# Nanobody mutants against an Fe(2+)-trafficking protein

The target is an Fe(2+)-trafficking protein from a Chloroflexota bacterium.

Target sequence: MHWSRCGGGRDRGRAHAGGTITGTLEIVCRRCGQRKQAFASAPLPGKWGAIVREQTCPDCWREWVDEQTRVINHEHLQPSQPAHRAVLYERMAAFLKLER

Starting nanobody, numbered sequentially along the chain: DVQLVESGGGSVQAGGSLRLSCAASGKTLSAAVVGWFRQAPGKEREGVAAGHLLFNHIYYADSVKGRFTVSLDNAENTVYLQMNSLKPEDTALYYCAASDEDVDELLDPSEYDYWGQGTQVTVSS

A model of the two together, with the target as the first chain:
């Protein structure tokens, strides 16, 4: 097992930094335009996780998580299928105004 | 360090129920692909149930559909496997596994890099 311990004992859903001195990096969120704390660790796996960590604040991410259920239901997506997940990622990118 | 620790295994009569737990440290499970796998003596490790927990959509092996359910406790960073209507063929060492990468074949153990030590489930006739 080779993952670092993340900030699991604190604000897990908000991805706050666990470090005492290093603090959490700030970003300008692409969706809301405000300077906010970035996620300390990516909130989803893979390349999209890295993009979201760099470009999305936790509050806007929470809004996407709420919207995700509506997208899955409206577009009849089955996230277990890779092709349907790709569609979901495109909707996520549009919603959060992500740049690749 | 990432650690996955399974618990909740034991012996039960056929028709009974057990709930397995996988507590994680070093990784937030809601941000991972997580799977439950099992290995019976003399057999290959096989996928039982897995999914991207963010989507709250779990894929189940046909042999366990309708009997097993996966759930997540975000606050405790713990995923559960509720096993109902247990059969002797469910006897196996059960493993929790996770991936940092997107996973195409959810029930393929080769796509997972992080593994617990397993918890034994024994179902007697």
């Amino acid at each position: 097992m080779h993952w670092s311990r993340c900030g699991g004992g604190r604000d897990r859903g908000r991805a706050h930094a666990g470090g005492t001195i290093t603090g959490t990096l700030e970003i300008v969120c692409r969706r809301c335009g405000q300077r906010k704390q970035a996620f300390a660790s990516a909130p989803l796996p893979g390349k999209w996780g890295a993009i979201v960590r760099e470009q999305t604040c936790p509050d806007c991410w929470r809004e996407w998580v709420d919207e995700q259920t509506r997208v899955i239901n409206h577009e009849h997506l089955q996230p277990s299928q890779p092709a349907h997940r790709a569609v979901l990622y495109e909707r996520m990118a549009a919603f959060l105004k992500l740049e690749r | 360090d990432v650690q996955l620790v399974e618990s909740g295994g034991g012996s039960v009569q056929a028709g009974g129920s057990l709930r397995l737990s996988c507590a994680a440290s070093g990784k937030t499970l809601s941000a991972a692909v997580v799977g439950w796998f099992r290995q019976a003596p003399g057999k290959e490790r096989e996928g039982v149930a897995a999914g991207h927990l963010l989507f709250n959509h779990i894929y189940y092996a046909d042999s366990v559909k309708g009997r097993f359910t996966v759930s997540l406790d975000n606050a405790e960073n713990t995923v559960y496997l509720q096993m109902n209507s247990l059969k002797p063929e469910d006897t196996a060492l059960y493993y929790c596994a996770a991936s940092d990468e997107d996973v195409d074949e959810l029930l393929d153990p080769s796509e997972y890099d992080y593994w617990g030590q397993g918890t034994q489930v024994t179902v007697s006739s």

Every structure and every effect on binding described here is a computer prediction, not a measurement.

## The CDR1 edge

Problem: What is the predicted verdict on nanobody Ser30 to Glu: tighter, looser, or the same binding?

Solution: Tighter. Ser30, in CDR1, only grazes target Pro43, and Glu30 has no lasting partner at all. Nearby, nanobody Val33 gains a contact with target Pro45, so the benefit may be indirect. This mutant becomes the incumbent, the design to beat.

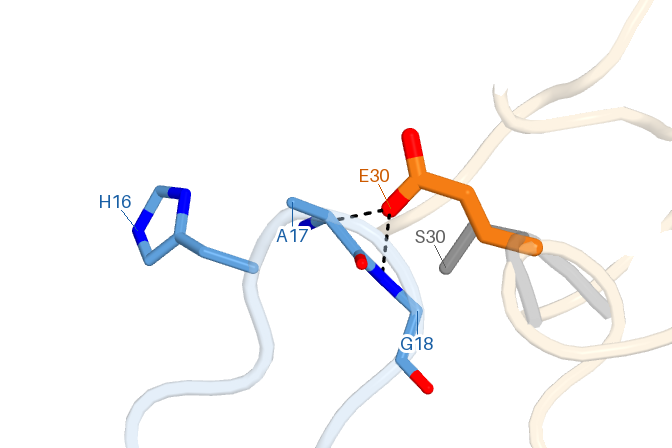
Ser30 to Glu, with the old side chain in gray, the new one in orange, and target His16, Ala17 and Gly18 in blue. The close-ups each come from a single predicted structure, whose polar contacts are dashed; the discussion ignores those that don't recur across predictions.

Problem: What are nanobody Glu30 to Ser, Ala31 to Trp and Tyr59 to Thr together predicted to do to the interaction?

Solution: They loosen it greatly. Trp31 keeps alanine's contact with target Pro43 and also reaches target Phe39 and Ala42. In CDR2, Thr59 only brushes target Ser80, where tyrosine rested, and neither residue at position 30 holds a contact. The ring's wider reach does not rescue the combination, and the incumbent stays.

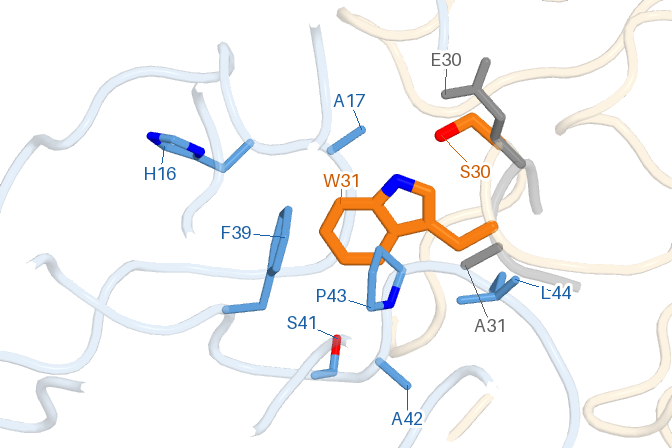
Ala31 to Trp and Glu30 to Ser, shown with target Ala17, Phe39, Ala42 and Pro43.

## Contacts across the three CDRs

Problem: Is predicted binding worse or better with nanobody His57 to Phe?

Solution: Much worse. His57, in CDR2, lies against target Gln78 and Pro79, whereas the mutant cannot be placed reliably on the target. Phenylalanine keeps a flat ring but lacks histidine's nitrogens, which suggests that this spot prefers a smaller, more polar one. His57 stays.

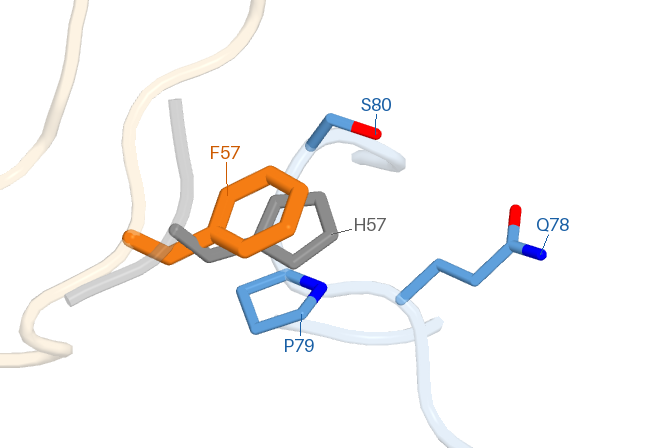
His57 to Phe beside target Gln78, Pro79 and Ser80.

Problem: Does nanobody Asp100 to Glu give tighter, looser, or the same predicted binding?

Solution: Far looser. Asp100, in CDR3, forms a backbone-to-backbone hydrogen bond with target Gly46, while Glu100 only skims target Pro45 and Gly46. The nanobody shifts, picking up target Trp3 through its Val34 but losing the CDR1 contacts with target Pro43 and Pro45. The charge is unchanged, so an altered loop position is the likelier cause. Asp100 stays.

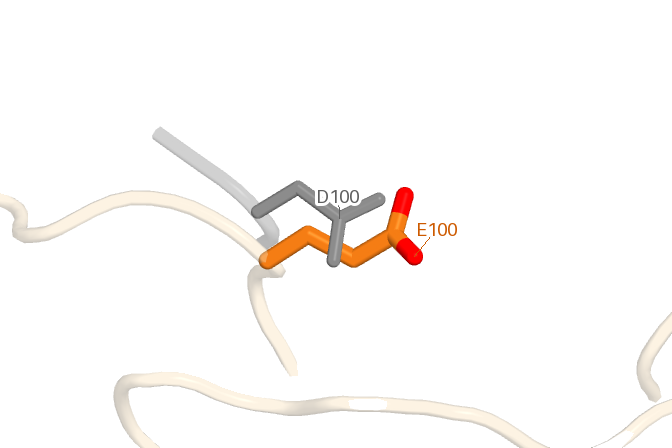
Asp100 to Glu, with no target residue close enough to be drawn.

Problem: What is the expected effect on the interaction of nanobody Ala31 to Phe, Leu54 to Thr, Asp102 to Leu and Val103 to Tyr?

Solution: They loosen it severely, leaving no trustworthy binding arrangement. In the incumbent, Ala31 meets target Pro43, and Leu54 sits against target Leu44 and Trp61. Asp102 forms a salt bridge with target Arg85 and a hydrogen bond with target Tyr89, neither possible for a leucine side chain. The backbone of Val103 also bonds to target Arg85. The blame cannot be divided, and none of the four is kept.

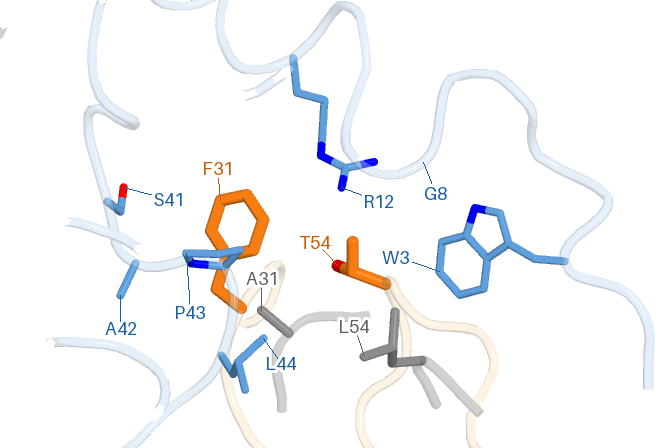
Ala31 to Phe and Leu54 to Thr, shown with target Trp3, Ala42, Pro43 and Leu44.

Problem: Is binding predicted to be worse or better with nanobody Ala31 to Val?

Solution: Much worse. Alanine's methyl group rests on target Pro43, and with valine the complex no longer takes a dependable shape. There may be little room for a branched side chain here, which would fit the poor showing of the mutants carrying Trp31 and Phe31. Ala31 stays.

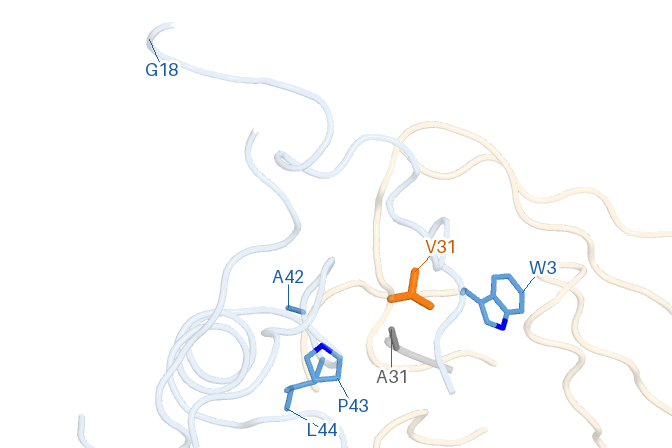
Ala31 to Val near target Gly18, Ala42, Pro43 and Leu44.

Problem: What is the computed verdict on nanobody Val33 to Met: tighter, looser, or the same?

Solution: Far looser. Val33, in CDR1, touches target Pro45, while the longer methionine reaches target Arg85. Nanobody His52 loses its contact with that arginine, and Leu54 loses target Leu44. His57 trades target Gln78 for Ile72. Methionine seems to intrude on space that CDR2 uses, and it is dropped.

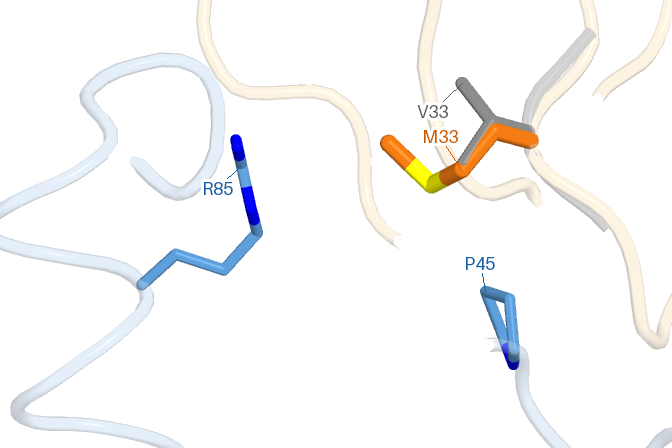
Val33 to Met with target Pro45 and Arg85.

Problem: What are nanobody Ala32 to Ser, Leu54 to Phe and Leu106 to Arg predicted to do to the interaction?

Solution: They loosen it a great deal. Ser32 gives up alanine's faint touch on target Pro45. Phe54 keeps target Leu44 and the backbone bond to target Gln68, but exchanges target Trp61 for Pro45. Arg106, like leucine, meets target Ser80. Despite new contacts with target Arg85, nanobody Val33 loses target Pro45 and Asp100 loses its bond to target Gly46. Those losses may outweigh the gains, and the incumbent stands.

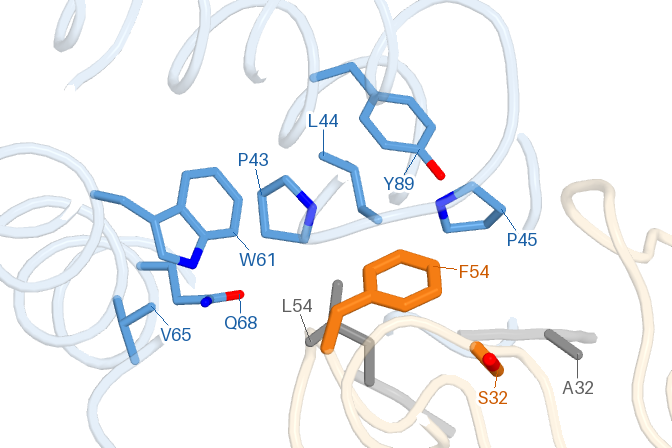
Leu54 to Phe and Ala32 to Ser, shown with target Leu44, Pro45, Trp61 and Gln68.

Problem: Is modelled binding worse or better with nanobody Glu30 to Ser, His52 to Phe, Asn56 to Gly and His57 to Phe?

Solution: Much worse. Phe52 meets target Pro45 and Arg85 as histidine does, while Phe57 keeps target Pro79 and swaps Gln78 for Ser80. Ser30 only grazes the target, and position 56 has no steady partner either way. Nanobody Val33, Leu54 and Phe55 each lose a contact. Phe57 is harmful alone and so is a plausible culprit. All four are discarded.

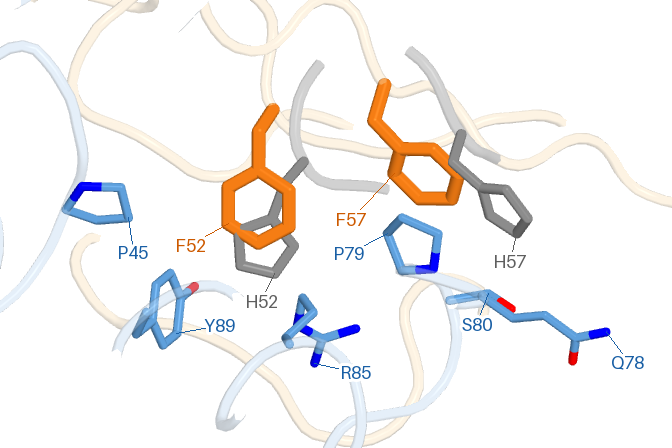
His57 to Phe and His52 to Phe, shown with target Pro45, Gln78, Pro79, Ser80 and Arg85.

## The face around target Ser80 and Arg85

Problem: Is nanobody Leu106 to Pro predicted to bind tighter, looser, or the same?

Solution: Far looser. Leu106, in CDR3, leans on target Ser80, and the mutant finds no convincing position on the target. Proline shortens the side chain's reach, restricts the backbone and removes its amide hydrogen, any of which could upset the loop. Leu106 stays.

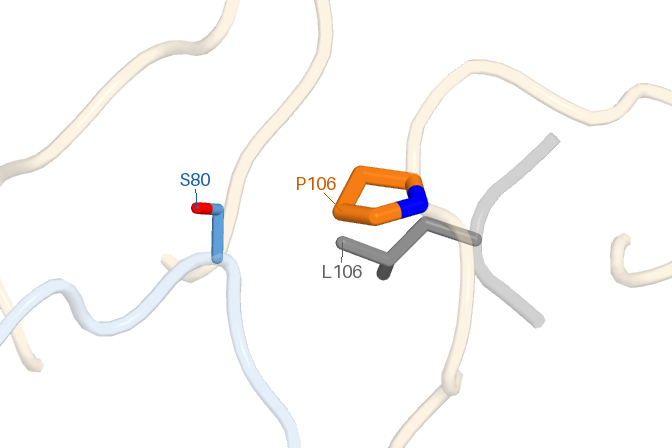
Leu106 to Pro beside target Ser80.

Problem: What does nanobody Phe55 to Asn do to the predicted interaction?

Solution: It loosens it sharply. Phe55, in CDR2, nestles among target Gln68, Pro79, Arg85, Leu88 and Tyr89, while the mutant's placement is uncertain. A small polar amide probably cannot replace an aromatic ring in this partly hydrophobic pocket. Phe55 stays.

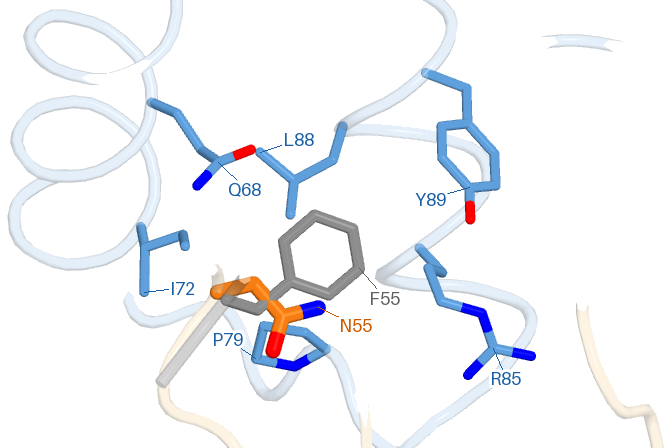
Phe55 to Asn, with the mutant laid onto the incumbent's pose, among target Gln68, Ile72, Pro79, Arg85, Leu88 and Tyr89.

Problem: Is binding expected to be worse or better with nanobody Glu30 to Thr, Ala31 to Met, Asp100 to Ser and Asp102 to Leu?

Solution: Much worse, and no reliable complex emerges. The mutant enlarges the residue facing target Pro43, changes the one bonded to target Gly46, and removes the carboxylate shared by target Arg85 and Tyr89. Glu30 has no steady contact to lose. With several plausible causes, none can be singled out. The incumbent remains.

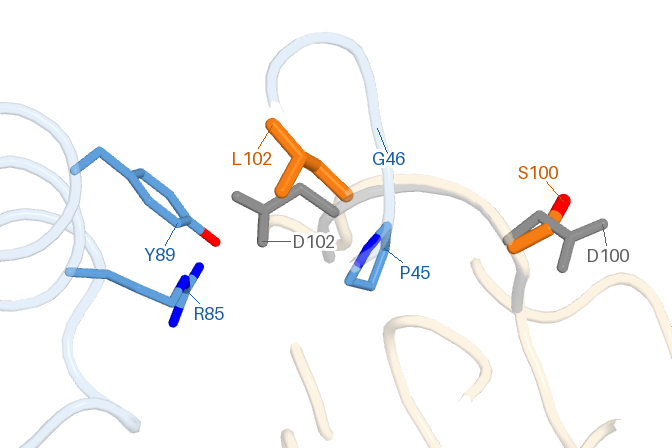
Asp102 to Leu and Asp100 to Ser, with the mutant laid onto the incumbent's pose, near target Pro45, Gly46, Arg85 and Tyr89.

Problem: What is the predicted verdict on nanobody His52 to Ile: tighter, looser, or the same?

Solution: Tighter. Both residues sit against target Pro45 and Arg85. A compact hydrocarbon may suit the proline ring and the arginine's aliphatic stem better than histidine does. The contacts alone do not explain the gain, since nanobody Leu54 loses target Leu44 and Asp104 loses its salt bridge to target Arg85. Ile52 joins the incumbent.

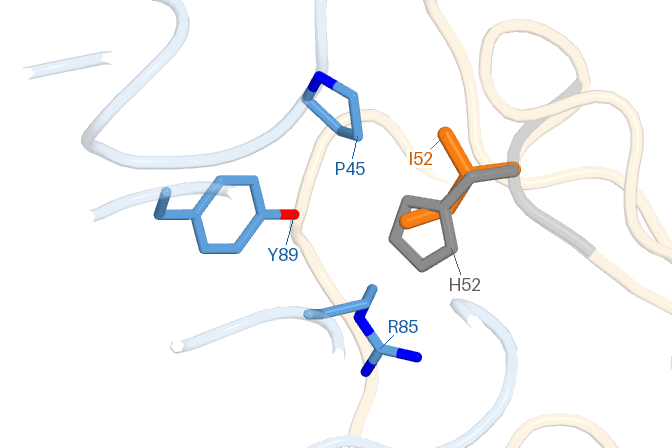
His52 to Ile with target Pro45, Arg85 and Tyr89.

Problem: What are nanobody Tyr59 to Met, Glu101 to Asp and Glu105 to Arg predicted to do to the interaction?

Solution: They tighten it. Met59 keeps the contact with target Ser80, position 101 still only skims target Pro45 and Gly46, and position 105 still has no steady partner. The gains lie elsewhere: nanobody His57 hydrogen-bonds to target Ser80, and Asp104 touches target Pro82 and recovers its salt bridge with Arg85. The effect looks indirect, and all three mutations are carried forward with shared credit.

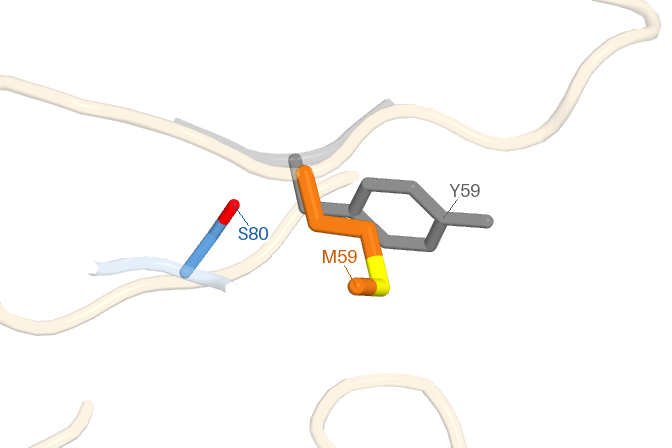
Tyr59 to Met beside target Ser80.

## The loops near target Trp61 and Gly46

Problem: Is predicted binding worse or better with nanobody Leu54 to Ile?

Solution: Neither; it is about the same. Leucine touches target Trp61, isoleucine touches Val65 on the same target helix, and both keep the backbone hydrogen bond to target Gln68. One hydrophobic contact apparently substitutes for another. The incumbent keeps Leu54.

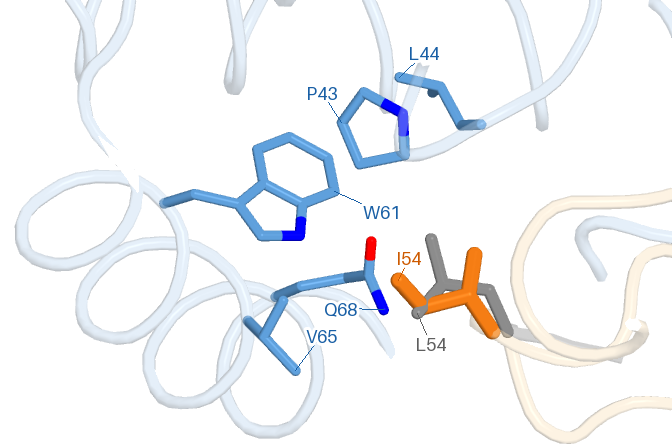
Leu54 to Ile near target Leu44, Trp61, Val65 and Gln68.

Problem: Do nanobody Val33 to Ser, Leu54 to Ile, Met59 to Phe and Asp100 to Tyr give tighter, looser, or the same computed binding?

Solution: Tighter. Ile54 now reaches target Ala17, Trp61 and Val65, while Ser33 eases away from target Pro45. Phe59 holds target Ser80, and Tyr100 preserves the backbone bond to target Gly46. Nanobody Asp102 trades its salt bridge with target Arg85 for contact with target Gly46 and a hydrogen bond to the backbone of target Lys47. Asp104's backbone bonds to target Arg85, while His57 lets go of target Gln78 and its bond to Ser80. Ile54 alone is neutral, so the gain presumably needs at least one of the others. All four enter the incumbent.

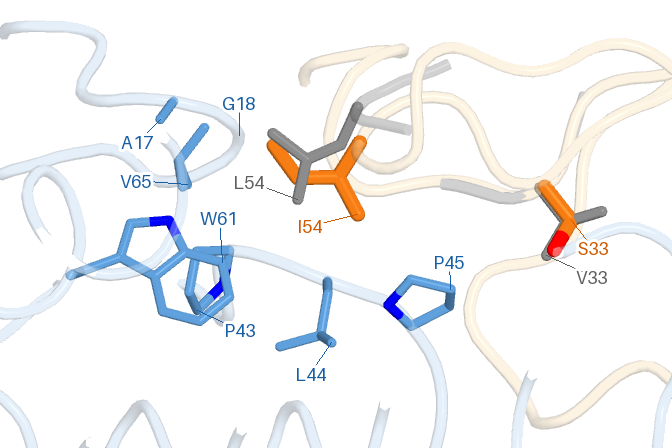
Leu54 to Ile and Val33 to Ser, with the old binder laid onto the new pose, near target Ala17, Pro45, Trp61 and Val65.

Problem: What is the expected effect on the interaction of nanobody Glu30 to Ser, Ile52 to Asn, Ile54 to Leu and His57 to Phe?

Solution: They loosen it drastically, and the docking becomes unreliable. In this incumbent, Glu30 rests against target Ala17 and Gly18 and hydrogen-bonds to the glycine's backbone, which serine may be too short to do. Asn52 replaces a hydrophobic partner of target Pro45 with a polar one, Leu54 reshapes the contact with target Trp61 and Val65, and Phe57 is already known to fare poorly. None is kept.

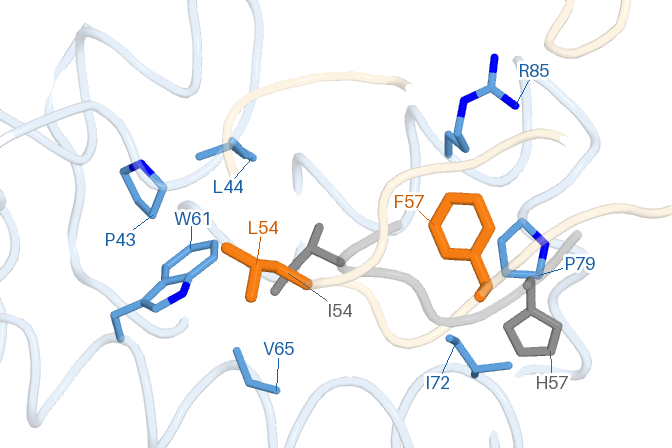
Ile54 to Leu and His57 to Phe, shown with target Trp61, Val65, Ile72 and Pro79.

Problem: Is modelled binding worse or better with nanobody Ala31 to Phe, Ala32 to Leu, His57 to Met and Tyr100 to Gln?

Solution: Much worse. Phe31 keeps target Pro43 but exchanges Gly18 for Ala17 and Ala42, while the other three positions keep their partners. The nanobody shifts, and its Asp102 leaves target Gly46 and Lys47 to return to target Arg85 and Tyr89. Asp104 loses its backbone bond to target Arg85. Bulk at position 31 is a suspect, though it is not isolated here. The incumbent stays.

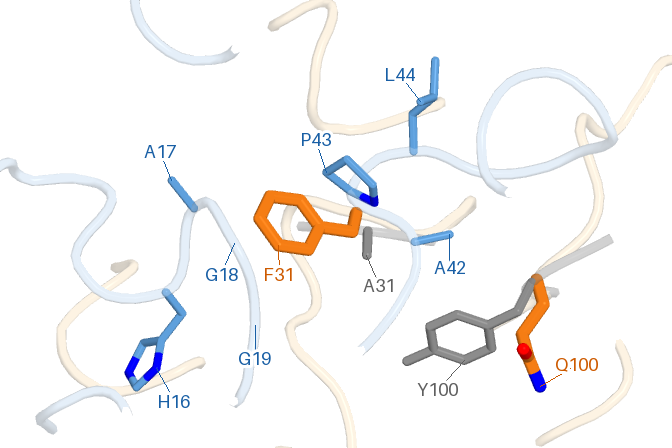
Ala31 to Phe and Tyr100 to Gln, shown with target Ala17, Gly18, Ala42 and Pro43.

Problem: What is the predicted verdict on nanobody Tyr100 to Arg: tighter, looser, or the same?

Solution: Far looser. The backbone bond to target Gly46 disappears, Arg100 only brushes target Pro45, and the nanobody binds in a different arrangement. As with Glu100, a long charged side chain seems to disturb a contact made by the backbone. Tyr100 stays.

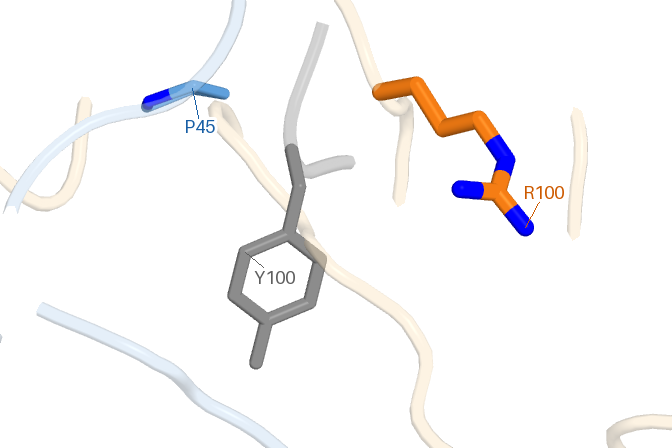
Tyr100 to Arg near target Pro45.

## The interface as a whole

The best design carries Ser30 to Glu, Val33 to Ser, His52 to Ile, Leu54 to Ile, Tyr59 to Phe, Asp100 to Tyr, Glu101 to Asp and Glu105 to Arg. It is predicted to bind far better than the starting nanobody, with a confidently modelled interface.

Final nanobody: DVQLVESGGGSVQAGGSLRLSCAASGKTLEAASVGWFRQAPGKEREGVAAGILIFNHIFYADSVKGRFTVSLDNAENTVYLQMNSLKPEDTALYYCAASYDDVDRLLDPSEYDYWGQGTQVTVSS

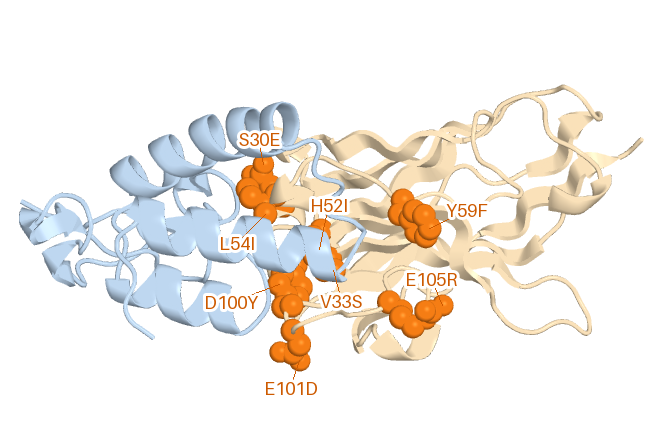
The whole final complex, with the target in pale blue, the nanobody in pale orange, and side chains that differ from the start as orange spheres.

In CDR2, the predictions favor an aromatic Phe55 in the pocket lined by target Gln68, Pro79, Arg85, Leu88 and Tyr89. Around it they favor aliphatic side chains: Ile52 against target Pro45 and Arg85, and Ile54 or Leu54 near target Trp61 and Val65. His57 suits target Pro79, and Phe59 covers target Ser80.

In CDR1, they favor small residues at positions 31 and 33, with Thr28 and Glu30 hydrogen-bonding to the backbone of target Gly18. In CDR3, they favor hydrogen bonds involving backbone atoms: Tyr100 to target Gly46, Asp102 to target Lys47, and Val103 and Asp104 to target Arg85. Leu106 adds a contact with target Ser80. The salt bridges to target Arg85 appear dispensable, as the best design has none.

The clearest things to avoid, each predicted to be costly alone, are Val31, Met33, Asn55, Phe57, Glu100, Arg100 and Pro106 in the nanobody. Larger residues at position 31 and leucine at position 102 also look unfavorable, though they appear only alongside other mutations.